# Substitutions in a minibinder modelled against mRNA interferase

The binder covers a surface of mRNA interferase where hydrophobic side chains from helices, strands and loops lie among charged groups, several of them arginines. All structures and effects described here are computed predictions, and none has been confirmed by experiment.

Target sequence: MRTNTGEPTGTRMERINRGDVFWMGPDDSRGPTPSYSHPHVVVQDDVFNHSRITTVVVCALTSNLHRANEPGNVLLEVGEGNLPKQSVVVVSQISSVEKARLGERIGTLSDARVEQILAGLRFQQVSFFGR

Starting binder, 93 residues: SLLEKYLEKRGILQELLPEAKKRKDGKIELIYRFYNRKGELLLKVFVIFDKKKPEKFDVNVIIIRGLTEKDRKYIRKEFIRMFREFVDLFPEN

A model of the two together, with the target as the first chain:
């Protein structure tokens, strides 16, 4: 990740902040059927988000509420992040994506929720290796 | 990367996301934590820089347990080399 080179994206008028929830924009789909996206929350610190680094780290959200039972995941209530229904932040579905792939900002999670997500990420990493 | 292989060979797991702090002097401090497979903290790497002059960054490595001065020196050297590659990307436009 740290060896990624990319064109600066700091000329966008709208900044990307930790806790923001975005629709992932359409991938470069080659078929006649467009790809759909689901929401992702930015978990990367703003020191990186507001830099010329072209990527951000995100976790996927799902409406499959059974996934709230997986260790480290965070269940969000209706209206959080301006989301229209309950969602689960799936901390195992963490990825580094190009800032340009982010679509429309849906909303922003509270700092308390972001801290829960970060704790869930840490729990999953330690649980996997630190038993 | 060479650092990744070094860490893997020694059973050292890097925390996925670093902690970022704003110091009282306005500089940014990044804290990278490293654990063994038992979840015990082995070392921390501190990268301190001014967003306005990031080329003057400093790297400090603190051994907590189980590692040698040779390990500290190697890890510090690799962090300096890697961070130098990113230094120009931290300033905002």
């Amino acid at each position: 990740m740290r060896t990624n080179t990319g064109e600066p994206t700091g000329t966008r008028m709208e900044r990307i902040n930790r806790g923001d929830v975005f629709w992932m924009g359409p991938d470069d789909s080659r078929g006649p059927t467009p790809s759909y996206s689901h929401p992702h929350v930015v978990v990367q610190d703003d020191v990186f988000n507001h830099s010329r680094i072209t990527t951000v780290v995100v976790c996927a959200l799902t409406s499959n509420l059974h996934r709230a039972n997986e260790p480290g995941n965070v269940l969000l209530e209706v209206g959080e992040g301006n989301l229209p229904k309950q969602s689960v932040v799936v901390v195992s579905q963490i990825s580094s994506v190009e800032k340009a792939r982010l679509g429309e900002r849906i909303g922003t999670l509270s700092d308390a929720r972001v801290e829960q997500i970060l704790a869930g990420l840490r729990f999953q990493q330690v649980s996997f290796f630190g038993r | 990367s060479l650092l990744e292989k070094y860490l893997e060979k020694r059973g050292i797991l890097q925390e996925l996301l670093p902690e970022a702090k704003k110091r009282k002097d306005g500089k940014i401090e990044l804290i990278y934590r490293f654990y063994n497979r038992k979840g015990e903290l082995l070392l921390k790497v501190f990268v301190i820089f001014d967003k306005k002059k990031p080329e003057k960054f400093d790297v400090n490595v603190i051994i907590i347990r189980g590692l040698t001065e040779k390990d500290r020196k190697y890890i510090r050297k690799e962090f300096i080399r890697m961070f130098r590659e990113f230094v120009d990307l931290f300033p905002e436009n």

Each design is made from, and compared with, the best one so far, called the working design.

## 1. L13Q

Binder loop residue Leu13 rests against target Phe129. Introduced into the starting design, L13Q produces essentially no change in predicted binding and is not kept. Gln13 meets the same ring, suggesting that the contact does not require leucine.

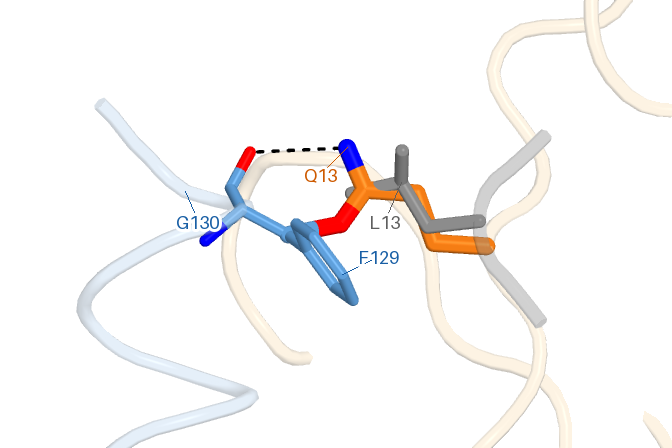
L13Q beside target Phe129 and Gly130, with the old side chain gray, the new one orange and target residues blue. Only one of the repeated predictions is pictured each time, with dashes for its possible hydrogen bonds; the text counts only contacts that most of the models share.

## 2. K38N+E40D+E92S

In the binder's loops, Lys38 grazes target Phe129 and Gly130, Glu40 has no stable partner, and Glu92 forms a salt bridge with target Arg15 while touching His50. In the predictions, the combination appears to compromise binding severely and is discarded. No reliable complex emerges. Loss of the salt bridge may contribute, but no substitution is isolated.

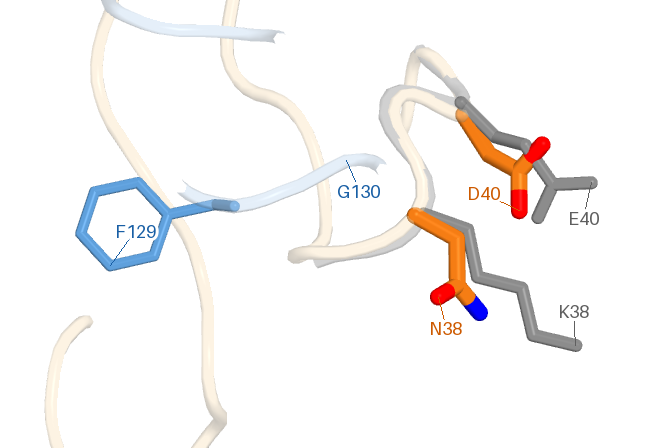
K38N and E40D near target Phe129 and Gly130, overlaid on the earlier pose.

## 3. F86I

Phe86, in the binder's second helix, makes no lasting target contact. With F86I in place, the target is predicted to be engaged better, and this becomes the working design. Ile86 also lacks a steady partner, so its contacts do not explain the gain.

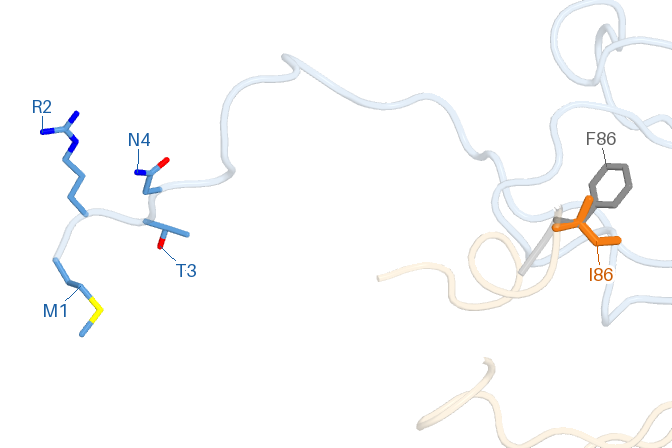
F86I with target Met1 through Asn4.

## 4. L13Q

Binder Leu13, still against target Phe129, is replaced again, now alongside Ile86. Were the binder to take on L13Q here, the expected result would be a large loss of binding, so leucine stays. The variant cannot be placed with confidence. The contrast with design 1 suggests dependence on the surrounding sequence.

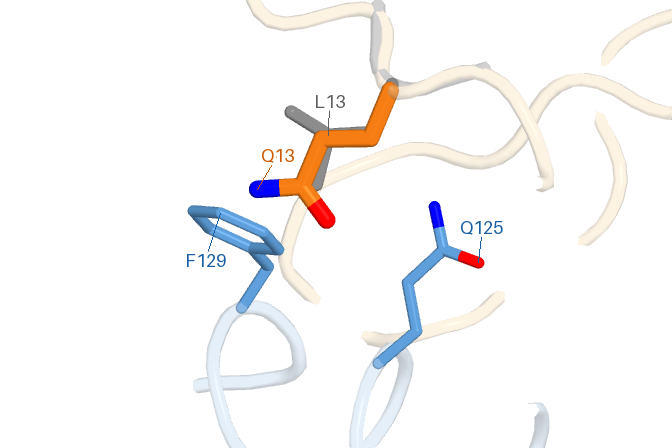
L13Q near target Gln125 and Phe129, overlaid on the earlier pose.

## 5. E92L

In the working design, binder loop residue Glu92 lies against target His50. Introducing E92L produces a large loss in predicted binding and is rejected. The binder's position becomes uncertain. A hydrophobic side chain may be poorly suited to this polar, arginine-bearing edge of the target.

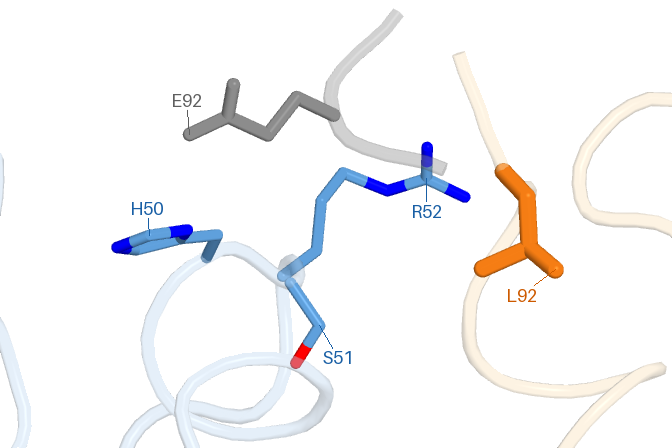
E92L near target His50, Ser51 and Arg52, overlaid on the earlier pose.

## 6. L17Q+L89V+E92I

Binder loop residue Leu17 covers target Val43 and Val57. Leu89, in the second helix, contacts target Arg52 and Ile53 and shares a backbone hydrogen bond with Arg52, while Glu92 touches target His50. As modelled, the set appears to weaken binding sharply and is dropped. No dependable pose results. Placing polar glutamine against two valines could be costly, although either accompanying substitution might be responsible.

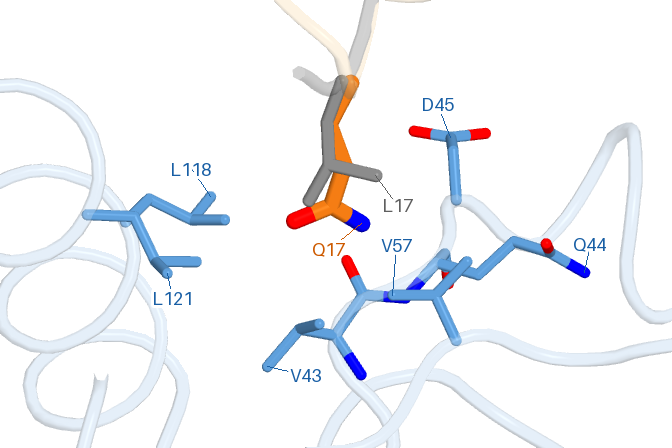
L17Q near target Val43, Val57, Leu118 and Leu121, overlaid on the earlier pose.

## 7. L16Y+L89K+E92D

Binder loop residue Leu16 touches target Ile94 and hydrogen-bonds through its backbone to Gln125. Binder Leu89 meets target Arg52 and Ile53, and Glu92 meets His50. With all three substitutions in place, predicted engagement is worse, and none is kept.

Tyr16 retains its contacts and adds target Leu121, Lys89 preserves those of leucine, and Asp92 loses His50. The shorter acid may not reach far enough, or lysine may be unfavorable beside Arg52; the effects cannot be separated.

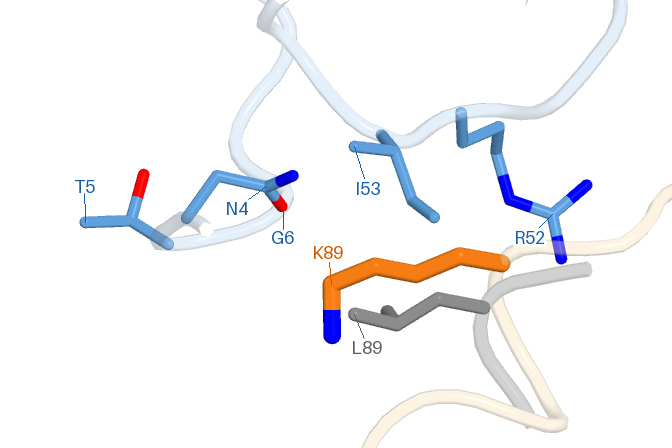
L89K with target Arg52, Ile53 and Asn4 through Gly6.

## 8. F90L

Phe90, in the binder's second helix, sits against target Val47, Phe48 and Ile53. Were the binder to adopt F90L, computed binding would be about the same, so the working design stands. Leu90 touches only Phe48, and the backbone of binder Pro91 loses a hydrogen bond to target Arg52. A smaller hydrophobic group on Phe48 seems sufficient.

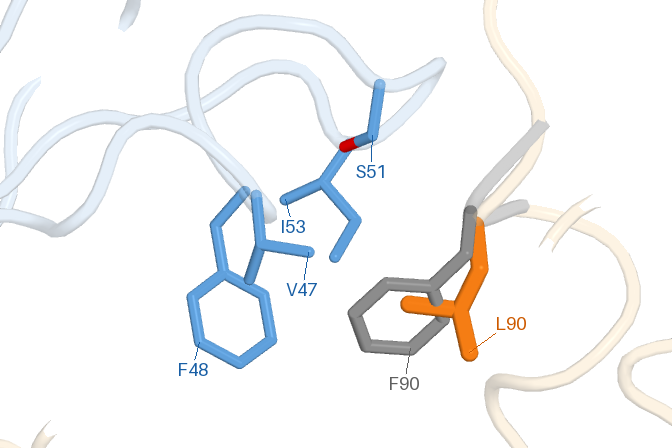
F90L with target Val47, Phe48, Ser51 and Ile53.

## 9. D58S

Asp58, on the binder's fourth strand, has no consistent target partner. D58S produces no appreciable change in predicted binding and is not retained. Ser58 likewise stays off the interface. Elsewhere, binder Leu13 gains target Val126 and Phe90 loses target Val47, shifts that may be minor or offsetting.

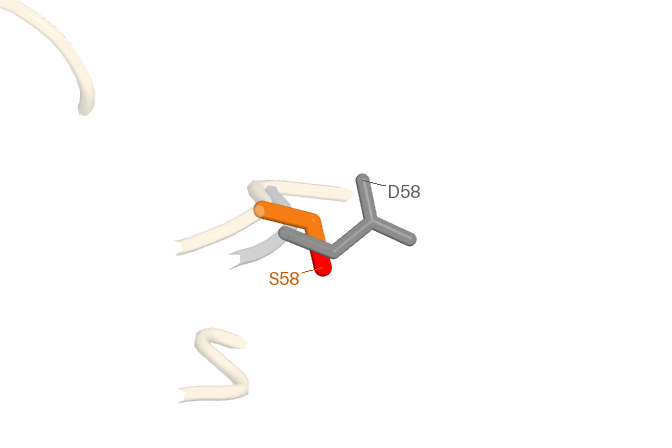
D58S, with no target residue close enough to draw.

## 10. A20V

Ala20, on the binder's first strand, contacts target Asp45 and Val47. By computation, A20V appears to boost binding, and it joins F86I in the working design. Val20 has the same partners, and its larger, branched side chain plausibly fills the space against them more completely.

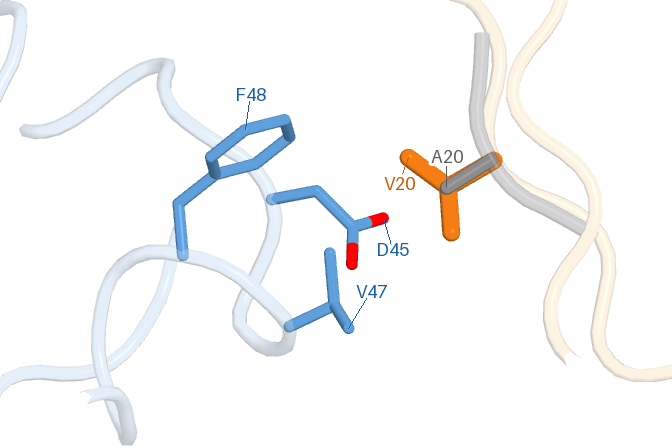
A20V with target Asp45, Val47 and Phe48.

## 11. I62K

Ile62, on the binder's fourth strand, makes no persistent target contact. With I62K in place, modelled engagement is about as good as before, and isoleucine stays. Lys62 finds no partner either, which may explain why the charge is tolerated. Binder Glu15 loses its packing against target Arg122 at no evident cost.

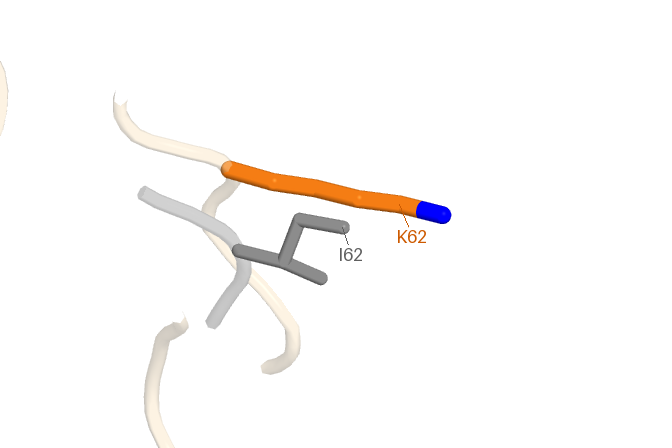
I62K, with no target residue within drawing range.

## 12. L13Q+Y32D+F90L

Binder Leu13 now only brushes target Gln125, and Tyr32, on the second strand, skims target Phe48. Binder Phe90 contacts target Val47, Phe48 and Ile53. Taking on all three substitutions gives an improvement in predicted binding, and they are carried forward.

Gln13 rests on target Phe129, Asp32 has no steady contact, and Leu90 keeps only Phe48. Binder Lys51 gains packing against target Val47 and a hydrogen bond to its backbone. Meanwhile, binder Arg33 approaches the like-charged target Arg122, and binder Glu15 and Pro18 lose packing against Arg122 and Phe48, respectively. The interface may settle more favorably overall. Neither L13Q nor F90L helps alone in earlier designs, but Y32D is never isolated, so credit belongs to the set.

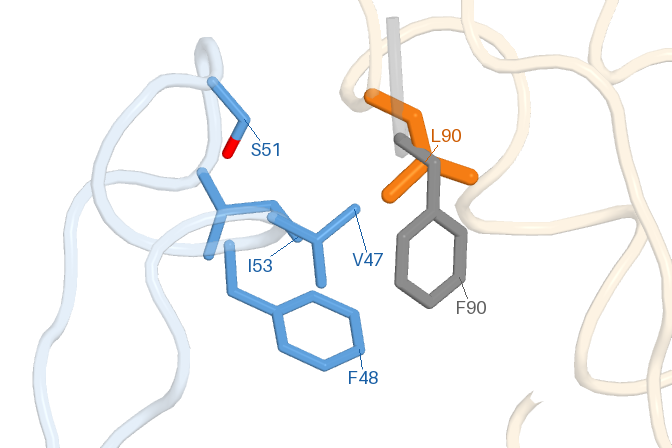
F90L with target Val47, Phe48, Ser51 and Ile53.

## 13. I28L+Y35D+K51Y

On the binder's second strand, Ile28 contacts target Val47 and Tyr35 lightly touches Arg122. Binder loop residue Lys51 lies against Val47 and hydrogen-bonds to the target backbone at Val47 and His50. Introduced together, these substitutions produce a large loss in computed binding and are rejected. No trustworthy arrangement is found. Disturbed packing around Val47 is one possible cause, and an aspartate unsettling the strand is another.

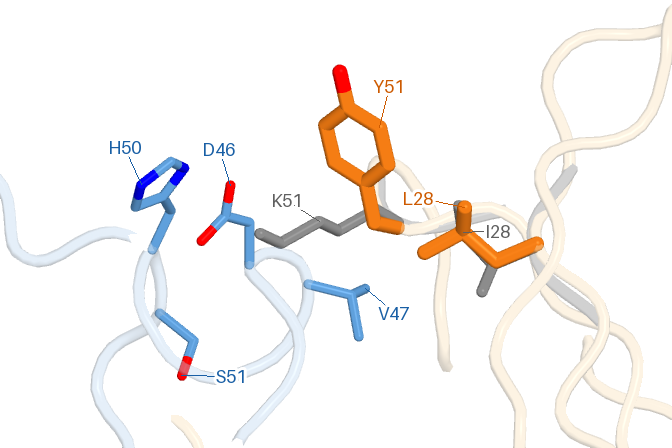
K51Y and I28L near target Asp46, Val47, His50 and Ser51, overlaid on the earlier pose.

## 14. K51L

Binder Lys51, with its hydrogen bonds to target Val47 and His50, is now replaced alone. In the predictions, K51L appears to be neutral, and lysine remains. Leu51 makes no steady target contact, so those bonds seem dispensable, and their loss alone is unlikely to explain design 13.

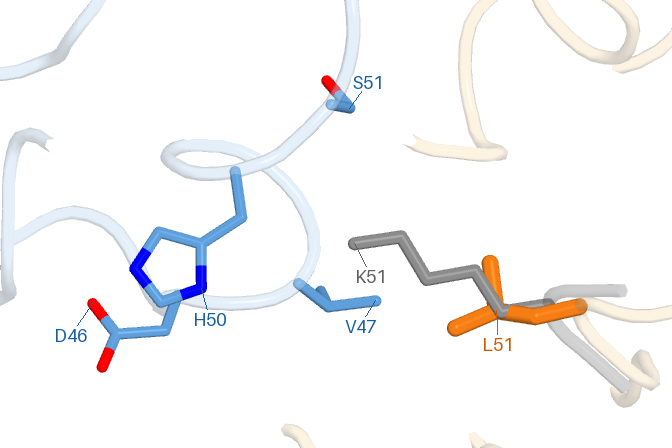
K51L with target Asp46, Val47, His50 and Ser51.

## 15. L17R

Binder Leu17 occupies the hydrophobic patch at target Val43 and Val57. With L17R in place, predicted engagement is far worse, and leucine is kept. The binder docks differently, with Arg17 against target Thr108 and hydrogen-bonded to the backbone of Leu109. The valines probably cannot accommodate a long, charged side chain, consistent with the suspected cost of glutamine in design 6.

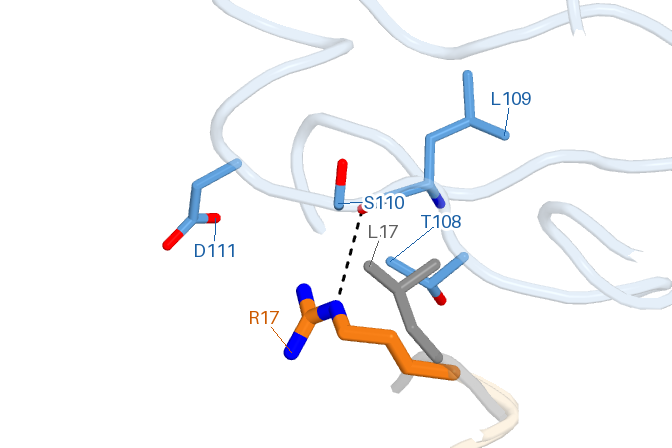
L17R with target Thr108 through Asp111, the earlier binder overlaid on the variant's pose.

## 16. Q14E

Binder loop residue Gln14 hydrogen-bonds through its backbone to target Gln125. Were the binder to take on Q14E, a large loss of binding would be expected, so it is set aside. Glu14 instead packs and forms a salt bridge with target Arg2, and hydrogen-bonds to the backbone of Met1. Binder Lys51 loses target Val47, and Arg33 no longer sits near target Arg122. The new charge may favor the target's N-terminus at the expense of the loop's original contact.

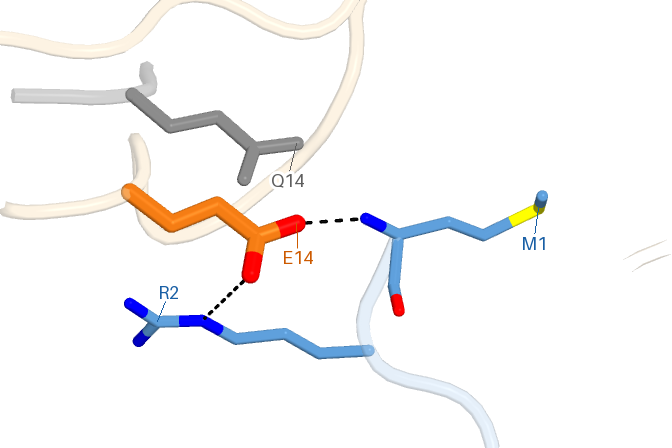
Q14E with target Met1 and Arg2.

## 17. L3F

Leu3, in the binder's first helix, has no regular target contact. L3F produces no net change in modelled binding and is not adopted. Phe3 also stays off the interface, which probably accounts for the tolerance. Binder Glu15 regains packing against target Arg122, while Arg33 moves away from it.

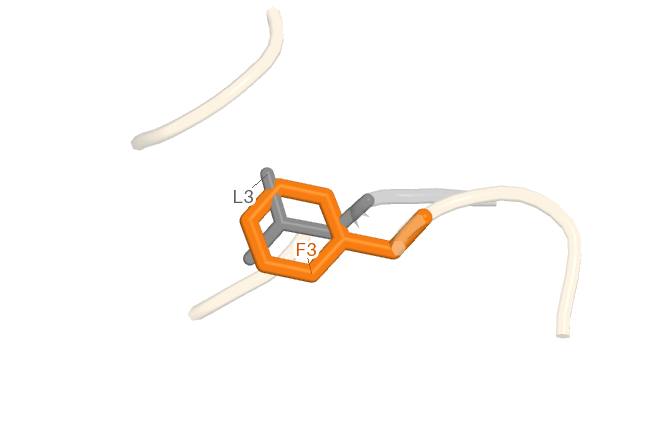
L3F, with no target residue near enough to show.

## The final design and what the target favors

The best design overall is design 12, which carries L13Q+A20V+Y32D+F86I+F90L. Its predicted binding is far better than that of the starting binder, and its interface is modelled with confidence.

Final sequence: SLLEKYLEKRGIQQELLPEVKKRKDGKIELIDRFYNRKGELLLKVFVIFDKKKPEKFDVNVIIIRGLTEKDRKYIRKEFIRMFREIVDLLPEN

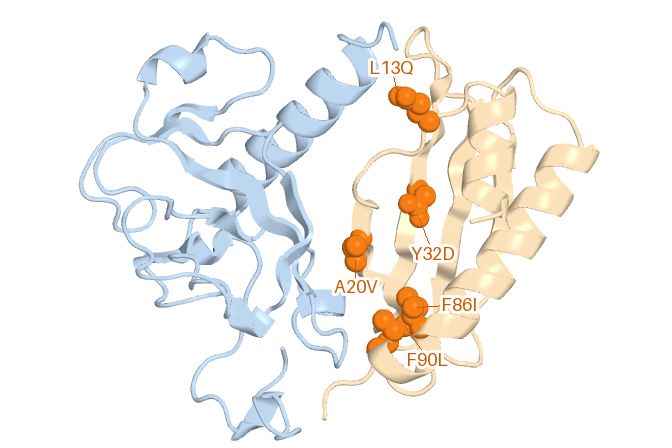
The final complex, with the target pale blue, the binder pale orange and side chains that differ from the start as orange spheres.

The predictions favor a hydrophobic center, with binder Leu17 on target Val43 and Val57, Val20 and Ile28 on Val47, and Leu30 and Leu90 on Phe48. Valine is preferred to alanine at binder position 20, while position 90 accepts leucine or phenylalanine. Isoleucine at 86 is favored for reasons its contacts do not reveal, and Gln13, Asp32 and Leu90 show a benefit only as a group.

Around that center, the favored design keeps backbone hydrogen bonds from binder Gln14 and Leu16 to target Gln125 and from Leu89 to Arg52. Binder Glu15 and Glu92 pair with target Arg122 and Arg15, respectively.

The predictions disfavor arginine, and possibly other polar residues, at binder position 17, as well as glutamate at 14. Every design that replaces Glu92 fares worse, although only leucine is tested there alone. Binder positions 3, 51, 58 and 62 tolerate the single substitutions tried.